# Designing a nanobody against a colicin D immunity domain protein

The target is a colicin D immunity protein domain-containing protein from Nocardiaceae.

Target sequence: MTKHQISVEAMLSQYRELIEAFVQEEISADDFETNFIRIFTNDKSQMPGSEFIILENLFFDVGDYVSDPVLRDSPEDLSGEQLRERAAVTYSKLFGLE

Starting nanobody, numbered sequentially along the chain: QVQLQESGGGLVQAGGSLRLSCAASGITISNIPMAWYRQTPGKQRERIAIIAKKGSTYYVDSVKGRFTISRDDAKNTMYLQMNSLIPEDTAVYYCNLKIYDDGQAYSFWGRGTQVTVSS

Predicted structure:
Amino acid sequence: MTKHQISVEAMLSQYRELIEAFVQEEISADDFETNFIRIFTNDKSQMPGSEFIILENLFFDVGDYVSDPVLRDSPEDLSGEQLRERAAVTYSKLFGLE
Amino acid sequence: QVQLQESGGGLVQAGGSLRLSCAASGITISNIPMAWYRQTPGKQRERIAIIAKKGSTYYVDSVKGRFTISRDDAKNTMYLQMNSLIPEDTAVYYCNLKIYDDGQAYSFWGRGTQVTVSS
Repeated sequence: MTKHQISVEAMLSQYRELIEAFVQEEISADDFETNFIRIFTNDKSQMPGSEFIILENLFFDVGDYVSDPVLRDSPEDLSGEQLRERAAVTYSKLFGLE
Repeated sequence: QVQLQESGGGLVQAGGSLRLSCAASGITISNIPMAWYRQTPGKQRERIAIIAKKGSTYYVDSVKGRFTISRDDAKNTMYLQMNSLIPEDTAVYYCNLKIYDDGQAYSFWGRGTQVTVSS
């Protein structure tokens, strides 16, 4: 592996277990939201590139998630189930399920 | 306080091009992640392009290769260059930015600009 690939793997390692747990229904959408925002916004190891922009895309999905169905009144609002679907796509793109 | 205003929409024939603008005020956008969303009537609003705070870009498959998101820091304006337009691109286009404060993300939206692609 190159130095760049090692640095990207170090960045991604912070997210792998969290995203996997959410995709596997081991944690709630609210727990995922809280932890992903905390990790992503405090991440000092972010590396510019295609892997980072995939994480940034998931961050936008988290920002569009609305926990309370009554408050889900904007056309971009995601349910917990929809957020999990987005996280599953992200997991596949970053970690390559086979 | 923070205001986003889209412009540049209109009617264009299939195969044509448009450039959308999102002028920002009340905030400097140079290091803020921003996105373009679009919505057709009766459907959920979808995000189609992102420009990250360091300038990396992301596109959904349906627009990749045809649309280009960019930012002009001097004009405090984000753009969406739309080429090879097809009728399925007909939608209201919205610009969005997200700000972080104490571990929370906050969204700000423009009012939207209509793009209509005729066959």

Every structure and binding effect described here is a computed prediction, not a measurement.

## 1. What does valine in place of Lys98 do?

Computed binding goes down, and the starting nanobody remains the working design. The binder's Lys98, in CDR3, lies against the target's Phe60 and Gly63 and forms a salt bridge with its Asp64. Valine is short and uncharged, so losing that bridge is a plausible cause, though the mutant cannot be placed reliably enough to read its contacts.

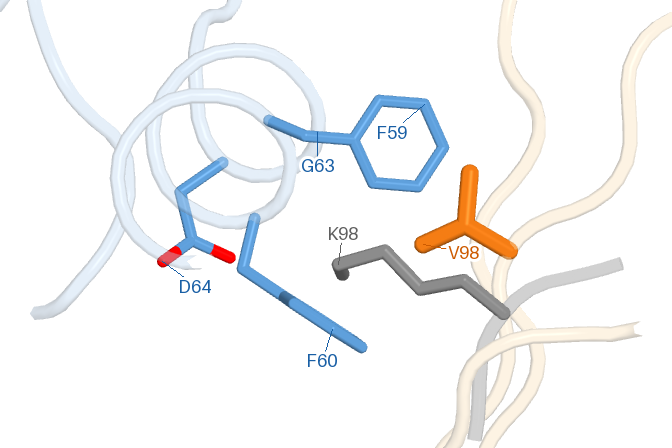
Valine in place of Lys98 near the target's Phe60, Gly63 and Asp64, with the old side chain gray, the new one orange and target residues blue. Only one of the repeated predictions is pictured each time, with dashes for its possible hydrogen bonds; a bond that most other predictions lack is treated as absent in the text.

## 2. How does methionine in place of Ile50 fare?

The calculation disfavors it, so isoleucine stays. The binder's Ile50, in CDR2, rests on the target's Asn57 and Phe60. Methionine is also hydrophobic, but the mutant has no dependable modelled position on the target, which leaves the decline unexplained.

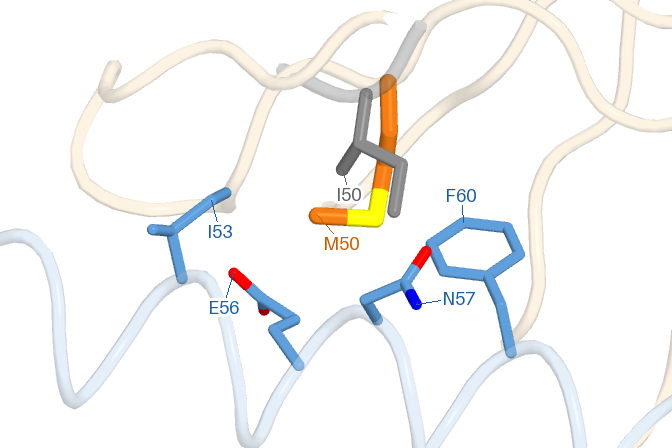
Methionine in place of Ile50, with the target's Ile53, Glu56, Asn57 and Phe60.

## 3. What follows from aspartate in place of Ser56?

This change is expected to enhance affinity, and it enters the working design. The binder's Ser56, in CDR2, only grazes the target's Pro48, Gly49 and Ile53. Aspartate settles against Pro48 and Ile53 and hydrogen bonds to the backbone of Gly49. A carboxylate is a good acceptor for a backbone amide, and it probably turns a loose approach to this target loop into an anchor.

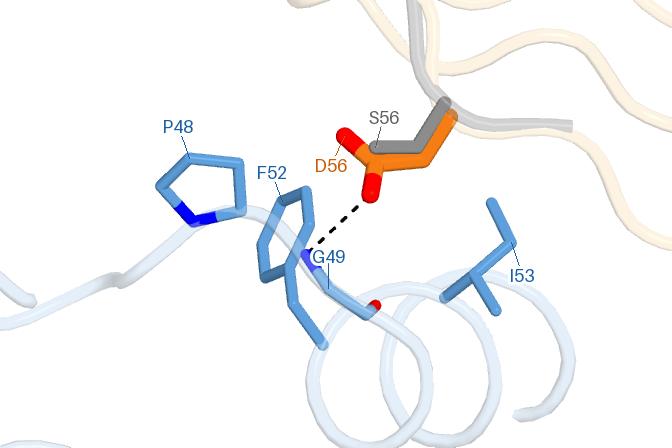
Aspartate in place of Ser56, beside the target's Pro48, Gly49, Phe52 and Ile53.

## 4. What happens with asparagine in place of Pro33?

Computed binding falls sharply, and proline is retained. The binder's Pro33, in CDR1, sits against the target's Glu56 and Phe60. Proline offers a nonpolar ring to the aromatic side chain and restricts its own backbone, whereas asparagine is polar and more flexible. Either difference could matter, but the mutant's placement is too uncertain to tell.

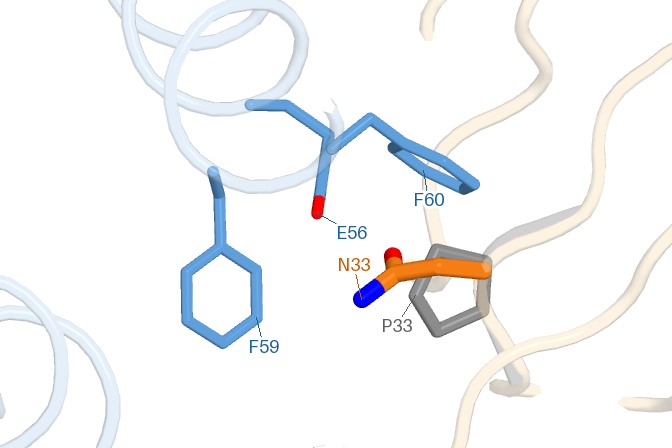
Asparagine in place of Pro33, laid onto the earlier design's pose, with the target's Glu56, Phe59 and Phe60.

## 5. What is the effect of aspartate in place of Tyr58?

The mutant is favored by the calculation and becomes the working design. The binder's Tyr58, in CDR2, leans on the target's Ile53 and Asn57 and hydrogen bonds to its Lys93. Aspartate keeps the Ile53 contact, gives up Lys93 and hydrogen bonds to Asn57. The binder's Ile50 also comes into contact with the target's Glu56, so removing the bulky ring may let CDR2 seat more closely.

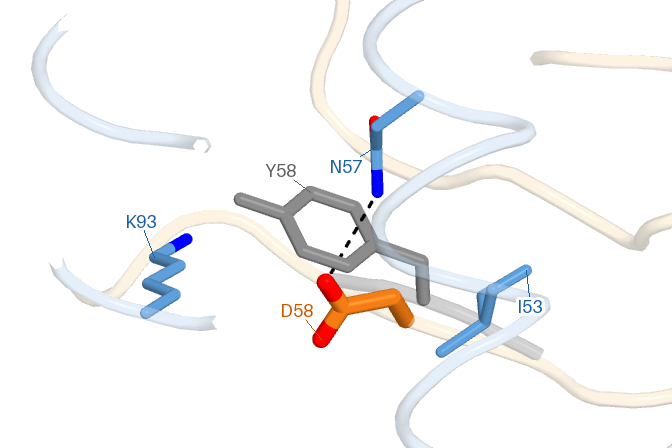
Aspartate in place of Tyr58, with the target's Ile53, Asn57 and Lys93.

## 6. What comes of aspartate in place of Gly103?

Computed binding holds about steady, and the change is not adopted. The binder's Gly103, in CDR3, just brushes the target's Ile37. Aspartate brushes both Ile37 and Arg38 but forms no salt bridge with the arginine. The position seems too peripheral for the added charge to count.

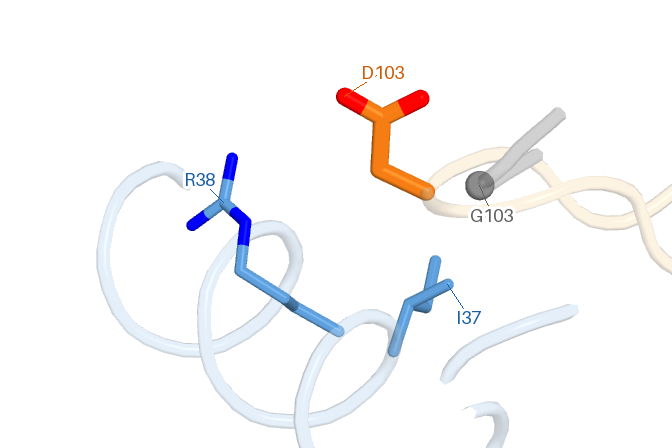
Aspartate in place of Gly103, near the target's Ile37 and Arg38.

## 7. How does phenylalanine in place of Lys54 affect binding?

Computed binding goes up, and Phe54 is carried forward. The binder's Lys54, in CDR2, lies along the target's Gln46, Pro48 and Phe52. Phenylalanine keeps these neighbors and adds Met47, although the binder's Asp56 slips off the target's Ile53. The patch is largely nonpolar, so an aromatic ring likely covers it better than a charged chain does.

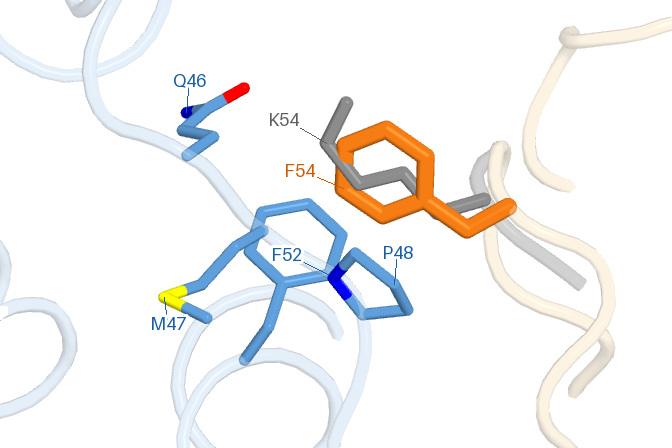
Phenylalanine in place of Lys54, among the target's Gln46, Met47, Pro48 and Phe52.

## 8. What do serine in place of Phe54 and glutamate in place of Asp56 do together?

The pair is expected to reduce affinity, so neither change is kept. Of the target residues that the ring covered, serine touches only Pro48, leaving Gln46, Met47 and Phe52. The binder's new glutamate preserves the hydrogen bond to the target's Gly49 backbone and lies against Pro48, Gly49 and Ile53. A hydrogen bond from the backbone of the binder's Lys53 to the target's Glu56 also disappears. The missing ring is the likelier cause, but this mutant alone cannot separate the changes.

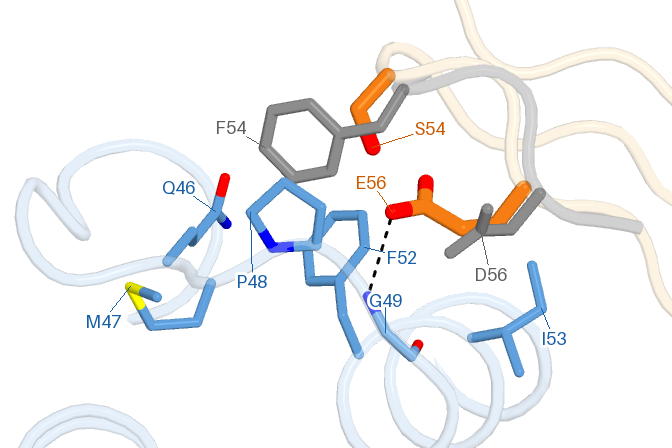
Serine in place of Phe54 and glutamate in place of Asp56, with the target's Gln46, Met47, Pro48, Gly49, Phe52 and Ile53.

## 9. Where does arginine in place of Ile50 lead?

The calculation finds little difference, and the working design keeps isoleucine. Both side chains contact the target's Ile53, Glu56, Asn57 and Phe60. Arginine adds a salt bridge to Glu56 and a hydrogen bond to the Ile53 backbone.

Elsewhere, the binder's Asp56 regains the target's Ile53, and its Ala105 meets the target's Ile37. However, the binder's Ala52 leaves the target's Phe52 and Glu56, and Asp56 loses its bond to the target's Gly49. Gains and losses appear to cancel, which is why a new salt bridge should be judged along with its surroundings.

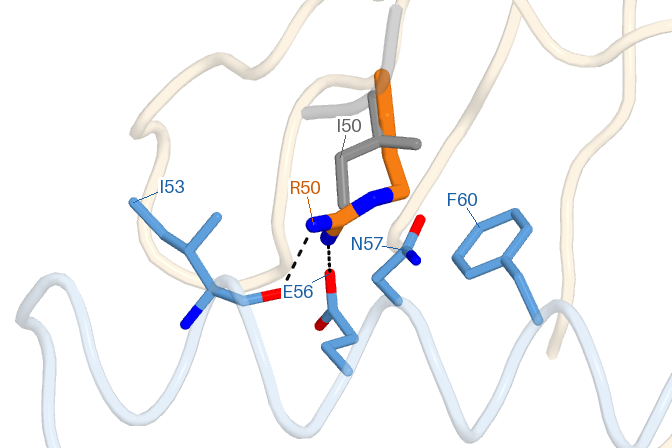
Arginine in place of Ile50, with the target's Ile53, Glu56, Asn57 and Phe60.

## 10. What does glutamate in place of Asp56 do alone?

Predicted affinity is essentially unchanged, and aspartate stays. Either acid hydrogen bonds to the target's Gly49 backbone, and the longer glutamate also rests on Pro48, Gly49 and Ile53 without evident benefit. Since this change is neutral by itself, the decline in mutant 8 most likely comes from losing the binder's Phe54.

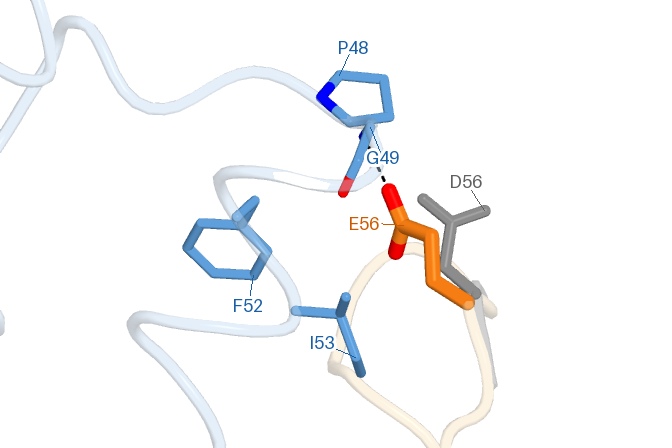
Glutamate in place of Asp56, beside the target's Pro48, Gly49, Phe52 and Ile53.

## 11. How do serine in place of Ala52 and threonine in place of Tyr100 fare?

Together they are expected to enhance affinity, and both join the working design. In CDR2, serine touches the target's Phe52 and Glu56 just as alanine does. In CDR3, threonine keeps tyrosine's contacts with the target's Thr41 and Phe59 but no longer reaches Phe40.

The binder's Tyr37 gains contact with the target's Glu76, and its Asp56 with the target's Ile53, while its Gln44 loses a hydrogen bond to the backbone of the target's Asp77. These shifts do not clearly explain the improvement, and neither change can be credited separately.

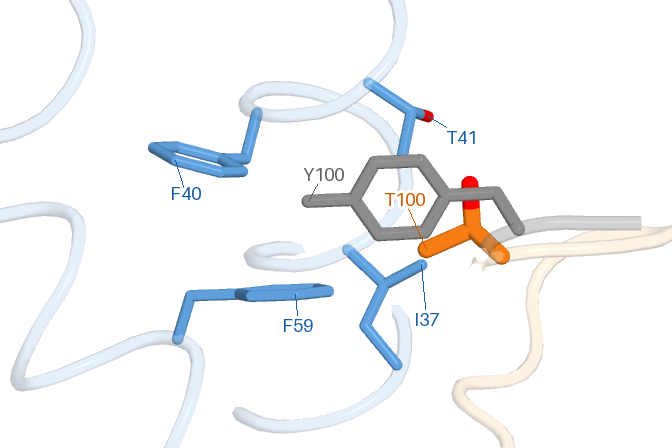
Threonine in place of Tyr100, with the target's Ile37, Phe40, Thr41 and Phe59.

## 12. What is the result of serine in place of Lys98?

This mutant is disfavored by the calculation, so lysine remains. Serine still touches the target's Phe59 and Phe60, but lysine's contact with Gly63 and its salt bridge to Asp64 are gone. The binder's Ser52 also shifts from the target's Phe52 and Glu56 to its Ile53. With both valine and serine faring worse, the position appears to need lysine's reach and positive charge.

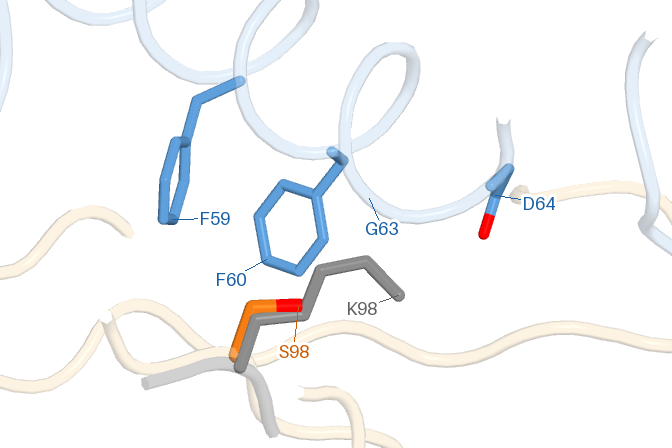
Serine in place of Lys98, with the target's Phe59, Phe60, Gly63 and Asp64.

## 13. What happens with leucine in place of both Ile50 and Thr100?

Computed binding stays roughly level, and the working design is unaltered. The binder's Leu50 meets the same target residues as isoleucine: Ile53, Glu56, Asn57 and Phe60. Its Leu100 matches threonine against the target's Thr41 and Phe59. Farther off, the binder's Gln44 gains hydrogen bonds to the target's Gln82 and Asp77 backbone, while some contacts elsewhere lapse. Both positions seem to tolerate leucine, though opposing effects could be hidden within the pair.

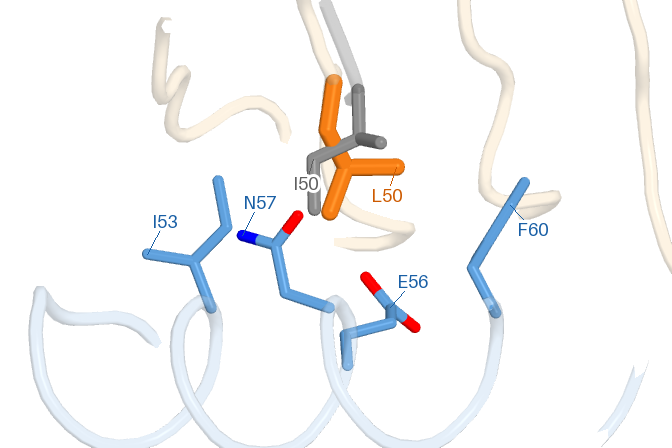
Leucine in place of Ile50, with the target's Ile53, Glu56, Asn57 and Phe60.

## 14. How does leucine in place of Ser52 perform?

It is expected to reduce affinity greatly, and serine is retained. Leucine keeps serine's contacts with the target's Phe52 and Glu56 and adds Ile53. But the binder's Ile50 loses the target's Ile53 and Asn57, and its Tyr37 loses the target's Glu76. A new salt bridge from the binder's Asp102 to the target's Arg38 does not compensate. The space probably fits only a small side chain, with leucine wedging nearby residues away from the target.

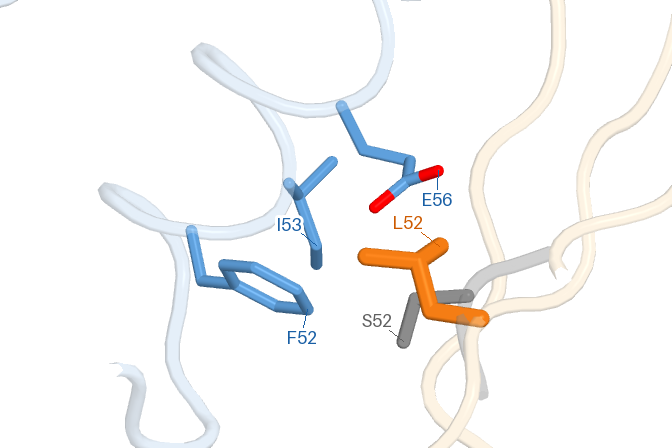
Leucine in place of Ser52, against the target's Phe52, Ile53 and Glu56.

## 15. What does tryptophan in place of Gln104 do?

The calculation is indifferent to it, and glutamine stays. At this CDR3 position, either side chain makes only glancing contact with the target's Ile37. A large aromatic ring is useful when it has a surface to cover, and here it apparently finds little.

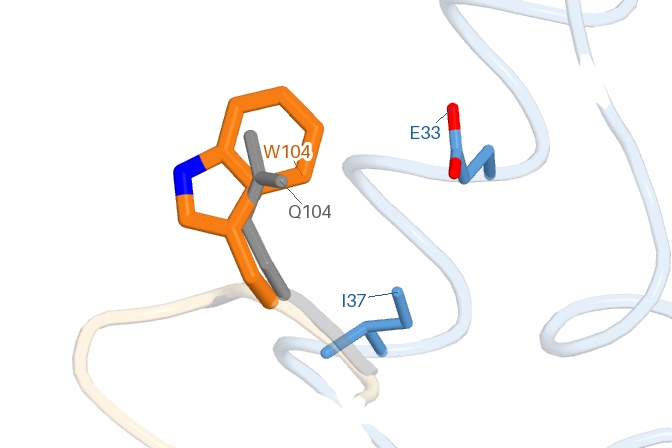
Tryptophan in place of Gln104, near the target's Glu33 and Ile37.

## 16. What follows from valine in place of Asp58?

Computed binding is much the same, so the working design keeps aspartate. Valine maintains contact with the target's Ile53 but cannot hydrogen bond to its Asn57. Among other small shifts, the binder's Thr100 gains a hydrogen bond to the target's Thr41. The bond to Asn57 therefore looks dispensable, and the gain in mutant 5 may owe more to smaller size than to charge.

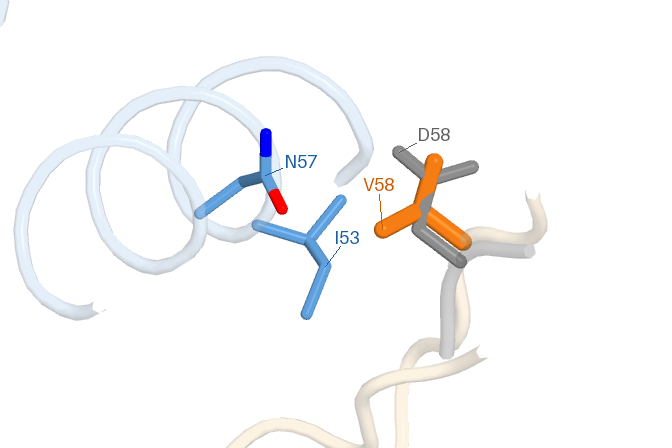
Valine in place of Asp58, with the target's Ile53 and Asn57.

## The resulting design

The best design overall is mutant 11, which carries Ser52, Phe54, Asp56, Asp58 and Thr100. Its predicted binding is far better than the starting nanobody's, and its interface is modelled with confidence.

Final sequence: QVQLQESGGGLVQAGGSLRLSCAASGITISNIPMAWYRQTPGKQRERIAIISKFGDTDYVDSVKGRFTISRDDAKNTMYLQMNSLIPEDTAVYYCNLKITDDGQAYSFWGRGTQVTVSS

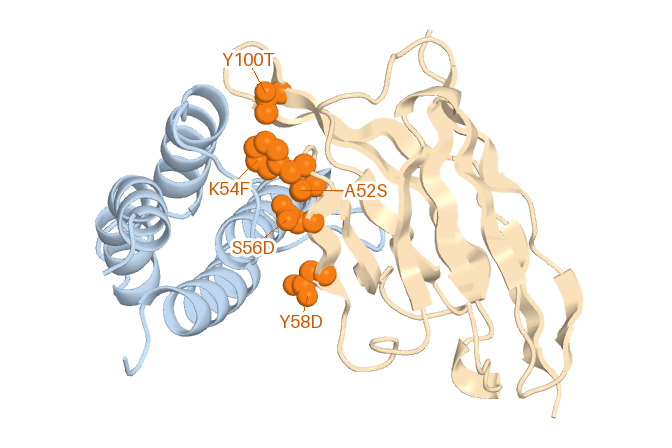
The whole final complex, with the target pale blue, the binder pale orange and the side chains that differ from the start as orange spheres.

## What this target wants from a binder

The predictions favor nonpolar cover for the target's Phe59 and Phe60, with positive charge beside its Asp64. The binder's Pro33 and Lys98 are the positions to preserve here. Ile50 also covers Phe60, and arginine or leucine (tested in a pair) brings no gain in its place. Threonine serves at binder position 100, against the target's Thr41 and Phe59.

In CDR2, the predictions favor an aromatic ring at 54 for the target's Met47, Pro48 and Phe52, and either acid at 56 for its Gly49 backbone. They also favor a small residue at 52 and a compact one, such as aspartate or valine, at 58.

The framework contributes modelled contacts that no mutant tests directly. The binder's Arg47 forms salt bridges with the target's Asp61 and Asp64, its Tyr37 hydrogen bonds to Asp64, and its Arg45 pairs with the target's Glu76.

The calculation argues against bulk at binder position 52, short uncharged residues at 98, asparagine at 33, methionine at 50 and serine at 54. Added charge at 103 or bulk at 104, on the rim of the interface, offers no predicted benefit.